The target is a DUF1572 domain-containing protein from Chengkuizengella, and the sequence shown may be only one domain of it. Its binding site is a largely helical surface bordered by loops. The binder is a 74-residue miniprotein with three helices.

Target sequence: MGKHYLETVIQNFEGLKSLGERAIIQVDESHINFSENENSNSVSIIVKHLHGNMKSRWEHFLEVDGESSGRNRDSEFEGSIHTKEELFSIWNEGWDFVFNAIHNLEENDLNKIITIRSQPLTVIQAIQRQVSHYSYHVGQIVYLSKLLSSSWDSLSIPKGKSKEFNKRMMNKNT

Starting binder: SDDDFSDEDMAQQFRNFERFMKKLMKALEENKNMSEEEFEQLVEDLMEEENLIDYYDEDLWAVFLKMYRAFMGQ

A model of the two together, with the target as the first chain:
Amino acid sequence: MGKHYLETVIQNFEGLKSLGERAIIQVDESHINFSENENSNSVSIIVKHLHGNMKSRWEHFLEVDGESSGRNRDSEFEGSIHTKEELFSIWNEGWDFVFNAIHNLEENDLNKIITIRSQPLTVIQAIQRQVSHYSYHVGQIVYLSKLLSSSWDSLSIPKGKSKEFNKRMMNKNT
Amino acid sequence: SDDDFSDEDMAQQFRNFERFMKKLMKALEENKNMSEEEFEQLVEDLMEEENLIDYYDEDLWAVFLKMYRAFMGQ
Repeated sequence: MGKHYLETVIQNFEGLKSLGERAIIQVDESHINFSENENSNSVSIIVKHLHGNMKSRWEHFLEVDGESSGRNRDSEFEGSIHTKEELFSIWNEGWDFVFNAIHNLEENDLNKIITIRSQPLTVIQAIQRQVSHYSYHVGQIVYLSKLLSSSWDSLSIPKGKSKEFNKRMMNKNT
Repeated sequence: SDDDFSDEDMAQQFRNFERFMKKLMKALEENKNMSEEEFEQLVEDLMEEENLIDYYDEDLWAVFLKMYRAFMGQ
């Protein structure tokens, strides 16, 4: 139960990281900062937001609530991101916090209670909250990247195989 | 055809997507027993309603499905 759950969580986070980064690869570098206004959700702003959340939530996952401990959020990247190399550096560092924490969890940790914003949660509940949260933002990244790309290759299946994928998905429950 | 999006067209697409996401999350919160089939139909309906259907595909579905499963597993 617990070992299988942790393996499933790792696969989910790996899948989210892969989808997001393959989407960002396809964004023209001139568009990584495009947004409706100064504080709107550009791809770069979403990546900075994810990085800050990932560091705050996962760096001391079992020991400290990054938000309730008086932790200063000034650890978020403050500068402008000008290149995709910089963007991927921030992206990868954020995910490193996540995977380092998950890989250090044991089955016995799953029943522990931790605190997020002074609310008690089990470790399982906290993990699921972050899977949902990161899925939301990866969805934003995939959509914005597709909108901002000059061309688009499918992320979930090999190039040129989208029709085969849709046919297979229609049959997956048989 | 016209391959160029104006900055205004892109901004409108950002606003449309933000409304889509808000409506999607609200619907999930209001129906905690939504089936995966009902969720898929909801996503398609909202994508059409918000004029996003041309960008909806298997890639976006894969992400929303992960979100749904995490949300329902809480």

All structures and binding outcomes here are computed, and none is measured. Each step edits the binder and compares the result with the reference, the best design up to that point.

## Step 1: Position 52

The edit is methionine in place of Leu52, a loop residue resting against target Tyr143. With methionine in place, predicted binding stays about level. The variant cannot be docked with confidence, so the comparison is uncertain, and the reference is kept.

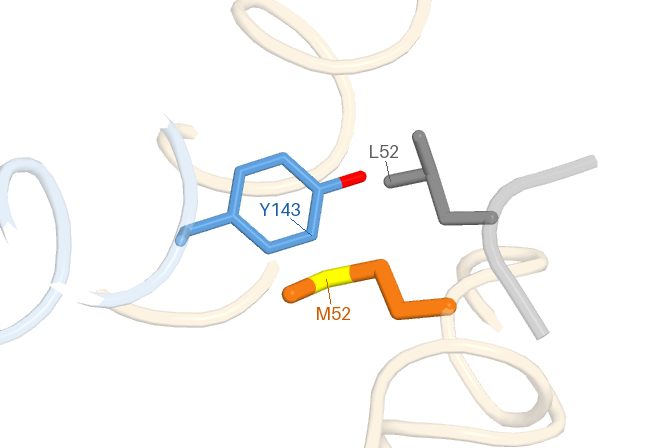
Methionine in place of Leu52 near target Tyr143, with the old side chain gray, the new one orange and target residues blue. These views use one predicted model apiece and draw its polar contacts as dashes; the text goes by what most predictions agree on, which may be fewer bonds.

## Step 2: Position 13

Lysine is put in place of Gln13, which in helix 1 hydrogen-bonds to target Tyr143 and touches Leu147. Once lysine is introduced, the modelled interaction strengthens, and the edit is carried forward. Lys13 meets the same two residues, bonding to Tyr143 through its backbone, while binder Phe5 leaves target Leu147. Lysine's long aliphatic stem may suit the leucine, though the contacts offer no clear explanation.

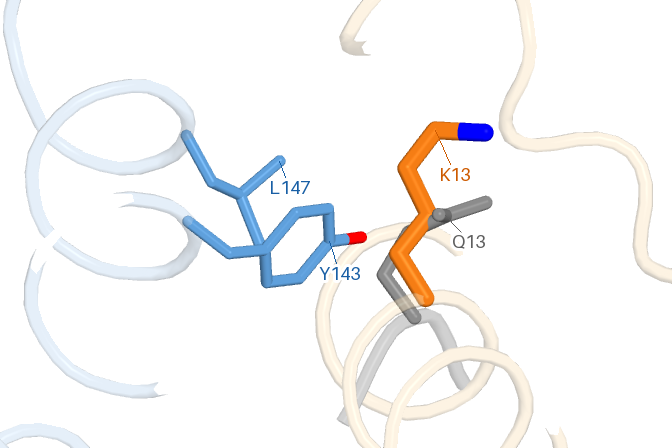
Lysine in place of Gln13, with target Tyr143 and Leu147.

## Step 3: Position 55

This step tries tryptophan in place of Tyr55, a loop residue lying against target Tyr143 and Leu147. Predicted affinity after the edit is reduced, and the reference stands. No reliable binding arrangement emerges, perhaps because the larger indole fits poorly in the space tyrosine occupies.

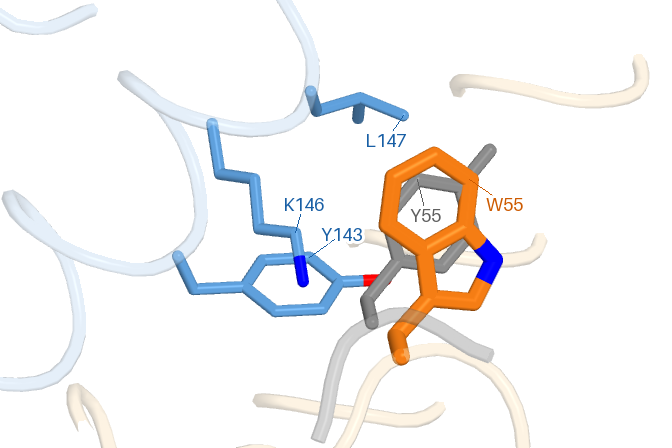
Tryptophan in place of Tyr55, with target Tyr143, Lys146 and Leu147.

## Step 4: Position 57

The edit is valine in place of Asp57, whose carboxylate forms a salt bridge from the loop to target Lys146. With valine in place, computed binding falls, and the edit is dropped. The complex is uncertain, but valine cannot pair with a charge, so losing the bridge is a plausible cause.

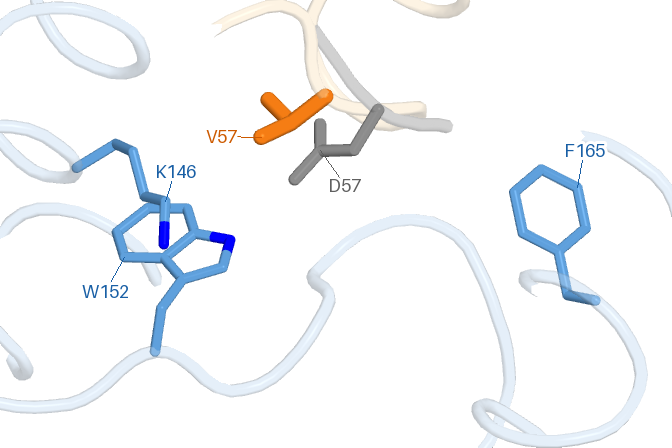
Valine in place of Asp57, with target Lys146, Trp152 and Phe165.

## Step 5: Position 17

Asparagine is put in place of Phe17, which reaches from helix 1 to target Gly139, Gln140 and Tyr143. Once it is introduced, the predicted interaction weakens sharply, and the reference is retained. The variant has no dependable placement on the target. Glycine leaves room on a helix surface for a large ring, which a small polar amide probably cannot replace.

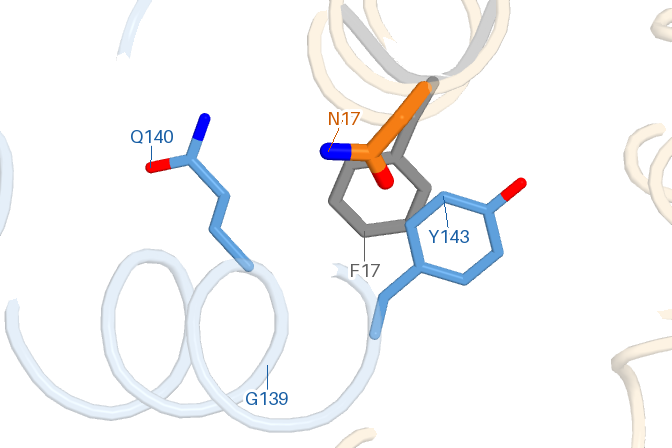
Asparagine in place of Phe17, with target Gly139, Gln140 and Tyr143.

## Step 6: Positions 40 and 63

Two edits come together: methionine in place of Glu40, a helix 2 residue salt-bridged to target Arg168, and leucine in place of Val63, which in helix 3 contacts target Ser135, Val138 and Gly139. Expected affinity after the pair is essentially unchanged, and neither is kept.

Met40 only grazes the arginine, which binder Glu37 now pairs with. Leu63 trades Ser135 for target Leu19 and Val142, while binder Asp59 loses its hydrogen bond to target Trp152. Gains and losses may cancel.

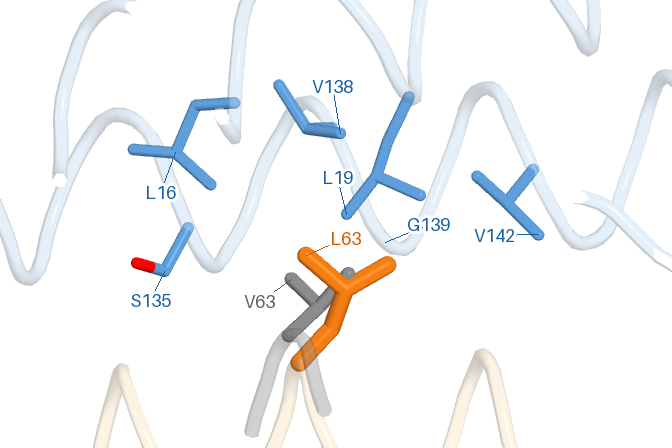
Leucine in place of Val63, with target Leu19, Ser135, Val138, Gly139 and Val142.

## Step 7: Position 55

The edit is alanine in place of Tyr55, whose ring contacts target Tyr143 and Leu147. With alanine in place, predicted binding falls, and the reference stands. Ala55 still reaches Tyr143 but not Leu147. Together with the tryptophan result, this suggests a space matched to tyrosine's size.

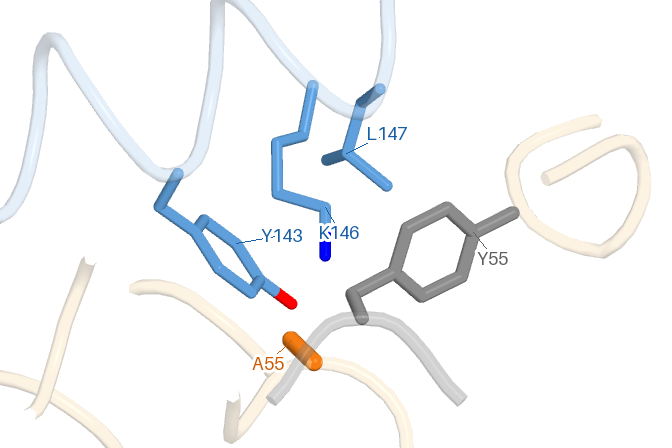
Alanine in place of Tyr55, with target Tyr143, Lys146 and Leu147.

## Step 8: Positions 11 and 14

Helix 1 receives arginine in place of Ala11, which touches target Glu36, and isoleucine in place of Phe14, which sits against target Phe34, Ser35, Leu144 and Leu147. Once both are introduced, the modelled interaction strengthens greatly, and this design becomes the reference.

Arg11 extends to Phe34 and hydrogen-bonds to the backbone of Glu36. Ile14 keeps all four partners with less bulk, and binder Glu18 gains a hydrogen bond to target Ser40. The helix may sit more snugly against this target loop, but neither edit can be credited alone.

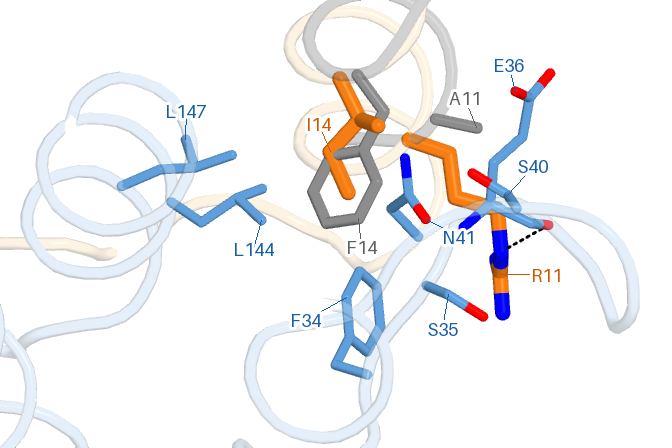
Arginine in place of Ala11 and isoleucine in place of Phe14, with target Phe34, Ser35, Glu36, Leu144 and Leu147.

## Step 9: Positions 57 and 70

The edits are lysine in place of Asp57, the partner of target Lys146, and arginine in place of Ala70, which in helix 3 lies against target Val131 and Ser132. Predicted affinity after the pair is greatly reduced, and both are discarded.

The binder shifts on the target. Lys57 finds no stable partner, Arg70 hydrogen-bonds to target Gln128, and binder Tyr55 loses target Tyr143. Repulsion from Lys146 would fit the valine result, although crowding by arginine may also contribute.

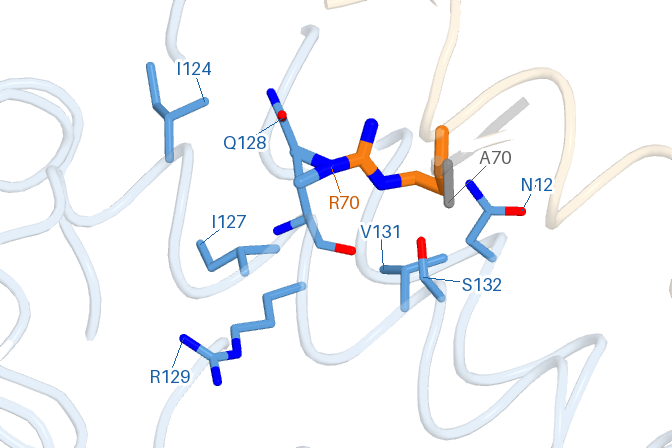
Arginine in place of Ala70, with target Gln128, Val131 and Ser132.

## Step 10: Position 62

This step tries glutamine in place of Ala62, a helix 3 residue with no lasting target contact. With glutamine in place, computed binding stays about level, and the reference is unchanged. Gln62 likewise engages nothing consistently, which probably explains the indifference.

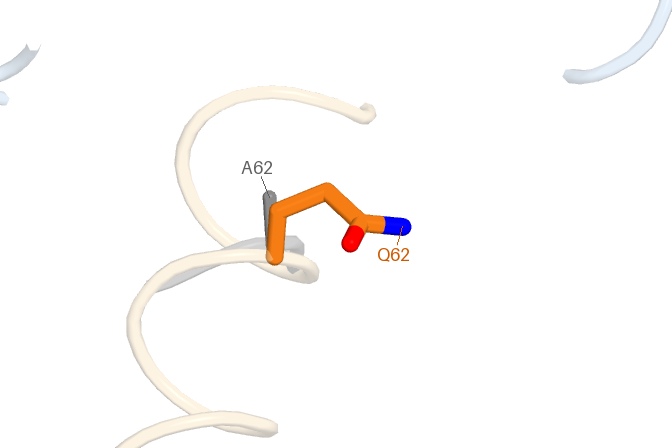
Glutamine in place of Ala62, with no target residue near enough to be drawn.

## Step 11: Positions 14 and 40

The edits are valine in place of Ile14, which contacts target Phe34, Ser35, Leu144 and Leu147, and methionine in place of Glu40, which has no regular partner in the current reference. Once they are introduced, the predicted interaction weakens, and neither is retained.

Val14 touches only target Glu36, while Met40 and nearby binder residues engage target Arg168. Valine may be too short for the hydrophobic patch that isoleucine and phenylalanine both reach, though the edits are not separated.

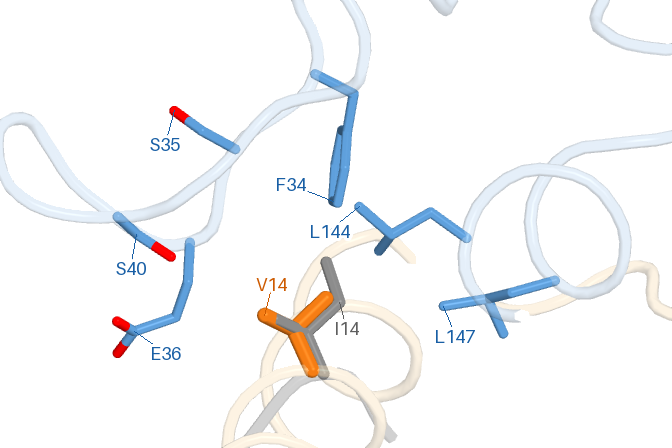
Valine in place of Ile14, with target Phe34, Ser35, Glu36, Leu144 and Leu147.

## Step 12: Position 10

Isoleucine is put in place of Met10, which in helix 1 contacts target Phe34 and Leu147. Modelled affinity after the edit is reduced, and methionine stays. Ile10 keeps both partners, but binder Ile14 loses target Ser35, and binder Glu18 its bond to target Ser40. A stiffer, branched side chain may disturb how the helix sits.

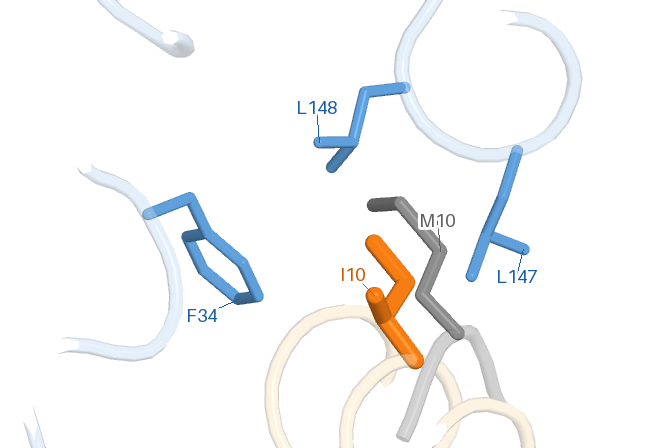
Isoleucine in place of Met10, with target Phe34, Leu147 and Leu148.

## Step 13: Position 63

The edit is aspartate in place of Val63, which rests on target Val138 and Gly139. With aspartate in place, predicted binding falls steeply, and the edit is rejected. No trustworthy complex results. Burying a carboxylate on this nonpolar surface would cost it its water without supplying a partner, a penalty that valine and leucine avoid.

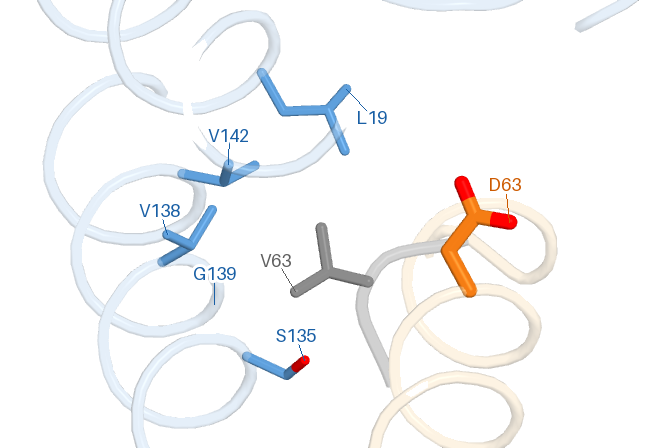
Aspartate in place of Val63, overlaid on the reference pose, with target Leu19, Val138, Gly139 and Val142.

## Step 14: Position 10

This step tries phenylalanine in place of Met10, the neighbour of target Phe34 and Leu147. Once it is introduced, the computed interaction weakens markedly, and the reference stands.

Phe10 keeps both contacts and adds target Leu148, yet binder Asp7 and Arg11 lose Phe34, and binder Lys13 loses Leu147. As with isoleucine, the neighbours suffer, suggesting that methionine's flexibility matters more than added hydrophobic surface.

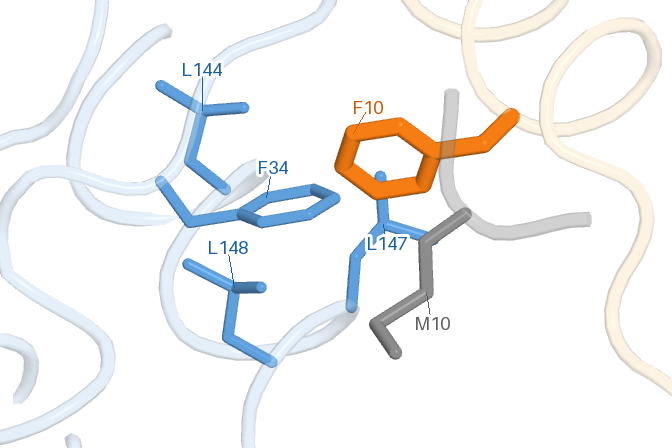
Phenylalanine in place of Met10, with target Phe34, Leu147 and Leu148.

## Step 15: Position 73

The edit is methionine in place of Gly73, which ends helix 3 and scarcely reaches target Gln128. Predicted affinity after the edit is greatly improved, and the variant becomes the reference.

Met73 settles against Gln128, while binder Met67 and Gln74 gain target Ser132 and Arg129, respectively. Replacing a flexible glycine probably steadies the helix end as well as adding contact surface.

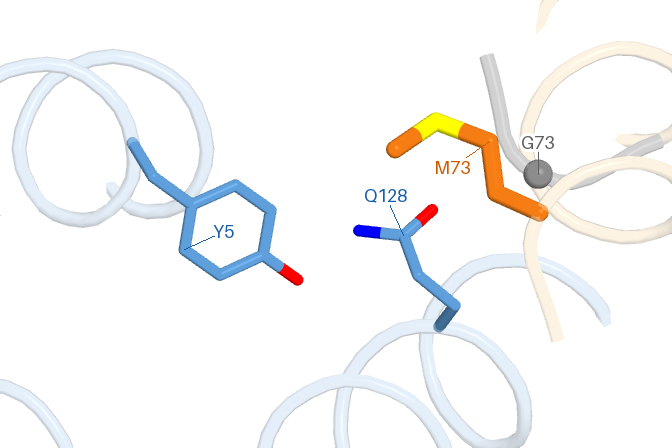
Methionine in place of Gly73, with target Tyr5 and Gln128.

## Step 16: Positions 7 and 73

The edits are isoleucine in place of Asp7, which in helix 1 touches target Phe34, and alanine in place of Met73, which contacts target Gln128. With both in place, expected binding stays about level, and the reference is kept.

Each new residue retains its predecessor's partner. Alanine also favors helices, so position 73 may need helical stability more than length, although Ile7 could be masking a loss.

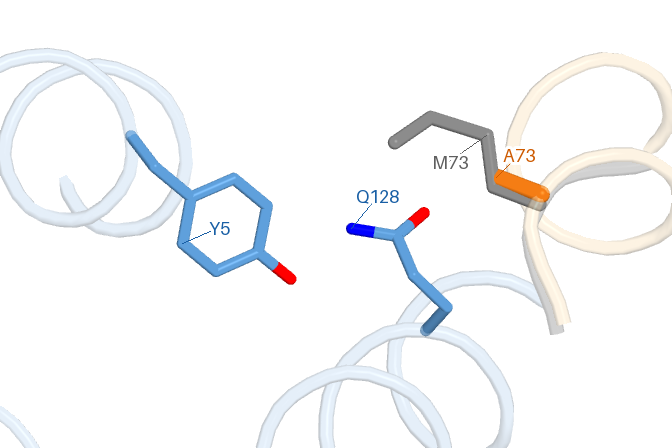
Alanine in place of Met73, with target Tyr5 and Gln128.

## Step 17: Positions 52 and 66

This step combines tyrosine in place of Leu52, beside target Tyr143, with isoleucine in place of Lys66, which from helix 3 hydrogen-bonds to target Asn12 and touches Leu16. Once they are introduced, the predicted interaction weakens, and both are dropped.

Tyr52 and Ile66 keep the nonpolar contacts, but the Asn12 bond disappears, as do the salt bridges from binder Glu40 and Glu44 to target Arg168. These polar losses may explain the decline, which cannot be assigned to either edit.

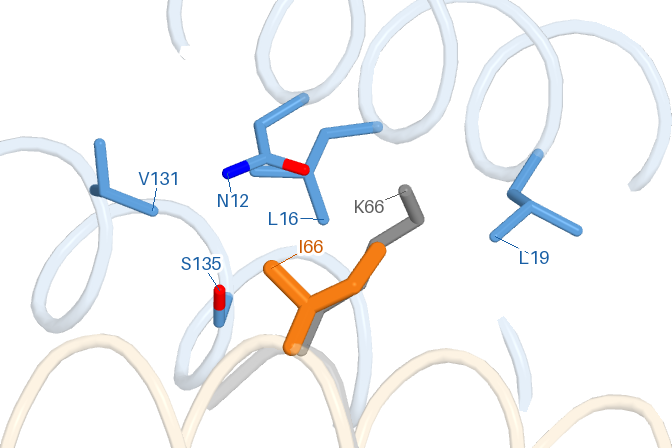
Isoleucine in place of Lys66, with target Asn12, Leu16 and Leu19.

## Step 18: Position 58

The edit is tyrosine in place of Glu58, which in helix 3 contacts target Ser162 and Phe165. Modelled affinity after the edit is reduced, and glutamate stays. Tyr58 keeps Phe165 but exchanges Ser162 for target Ser156 and Pro158, while binder Tyr55 loses target Lys146. The bulky ring may unsettle the adjacent binder loop.

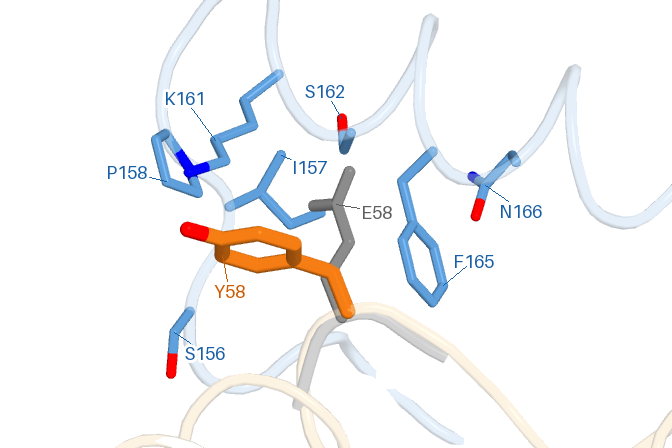
Tyrosine in place of Glu58, with target Ser156, Pro158, Ser162 and Phe165.

## The resulting design

The best design is that of step 15, carrying arginine in place of Ala11, lysine in place of Gln13, isoleucine in place of Phe14 and methionine in place of Gly73. It is predicted to bind far better than the starting binder, with a confidently modelled interface.

Final binder: SDDDFSDEDMRQKIRNFERFMKKLMKALEENKNMSEEEFEQLVEDLMEEENLIDYYDEDLWAVFLKMYRAFMMQ

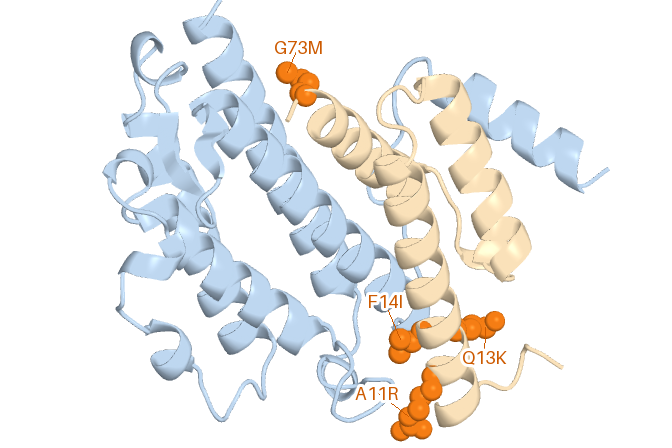
The final complex, with the target pale blue, the binder pale orange and side chains that differ from the start as orange spheres.

## What the target wants from a binder

The predictions favor closely fitted nonpolar side chains at the heart of the interface. On helix 1, these are flexible Met10 beside target Phe34, Ile14 against target Phe34, Leu144 and Leu147, and aromatic Phe17 on target Gln140 and Tyr143. Binder Tyr55 should cover target Tyr143 and Leu147, and binder position 63 should stay aliphatic over target Val138 and Gly139.

Around this core, they favor Lys13, Arg11 in combination with Ile14, an acidic residue at 57 facing target Lys146, and a helix-forming residue such as methionine at 73, beside target Gln128. Keeping Glu58 and, less certainly, Lys66 and Ala70 is also favored.

They disfavor a charge at binder position 63, a small polar residue at 17, rigid replacements at 10, a larger or much smaller residue at 55, and loss of the acid at 57. Added bulk appears useful only where it leaves neighbouring contacts intact.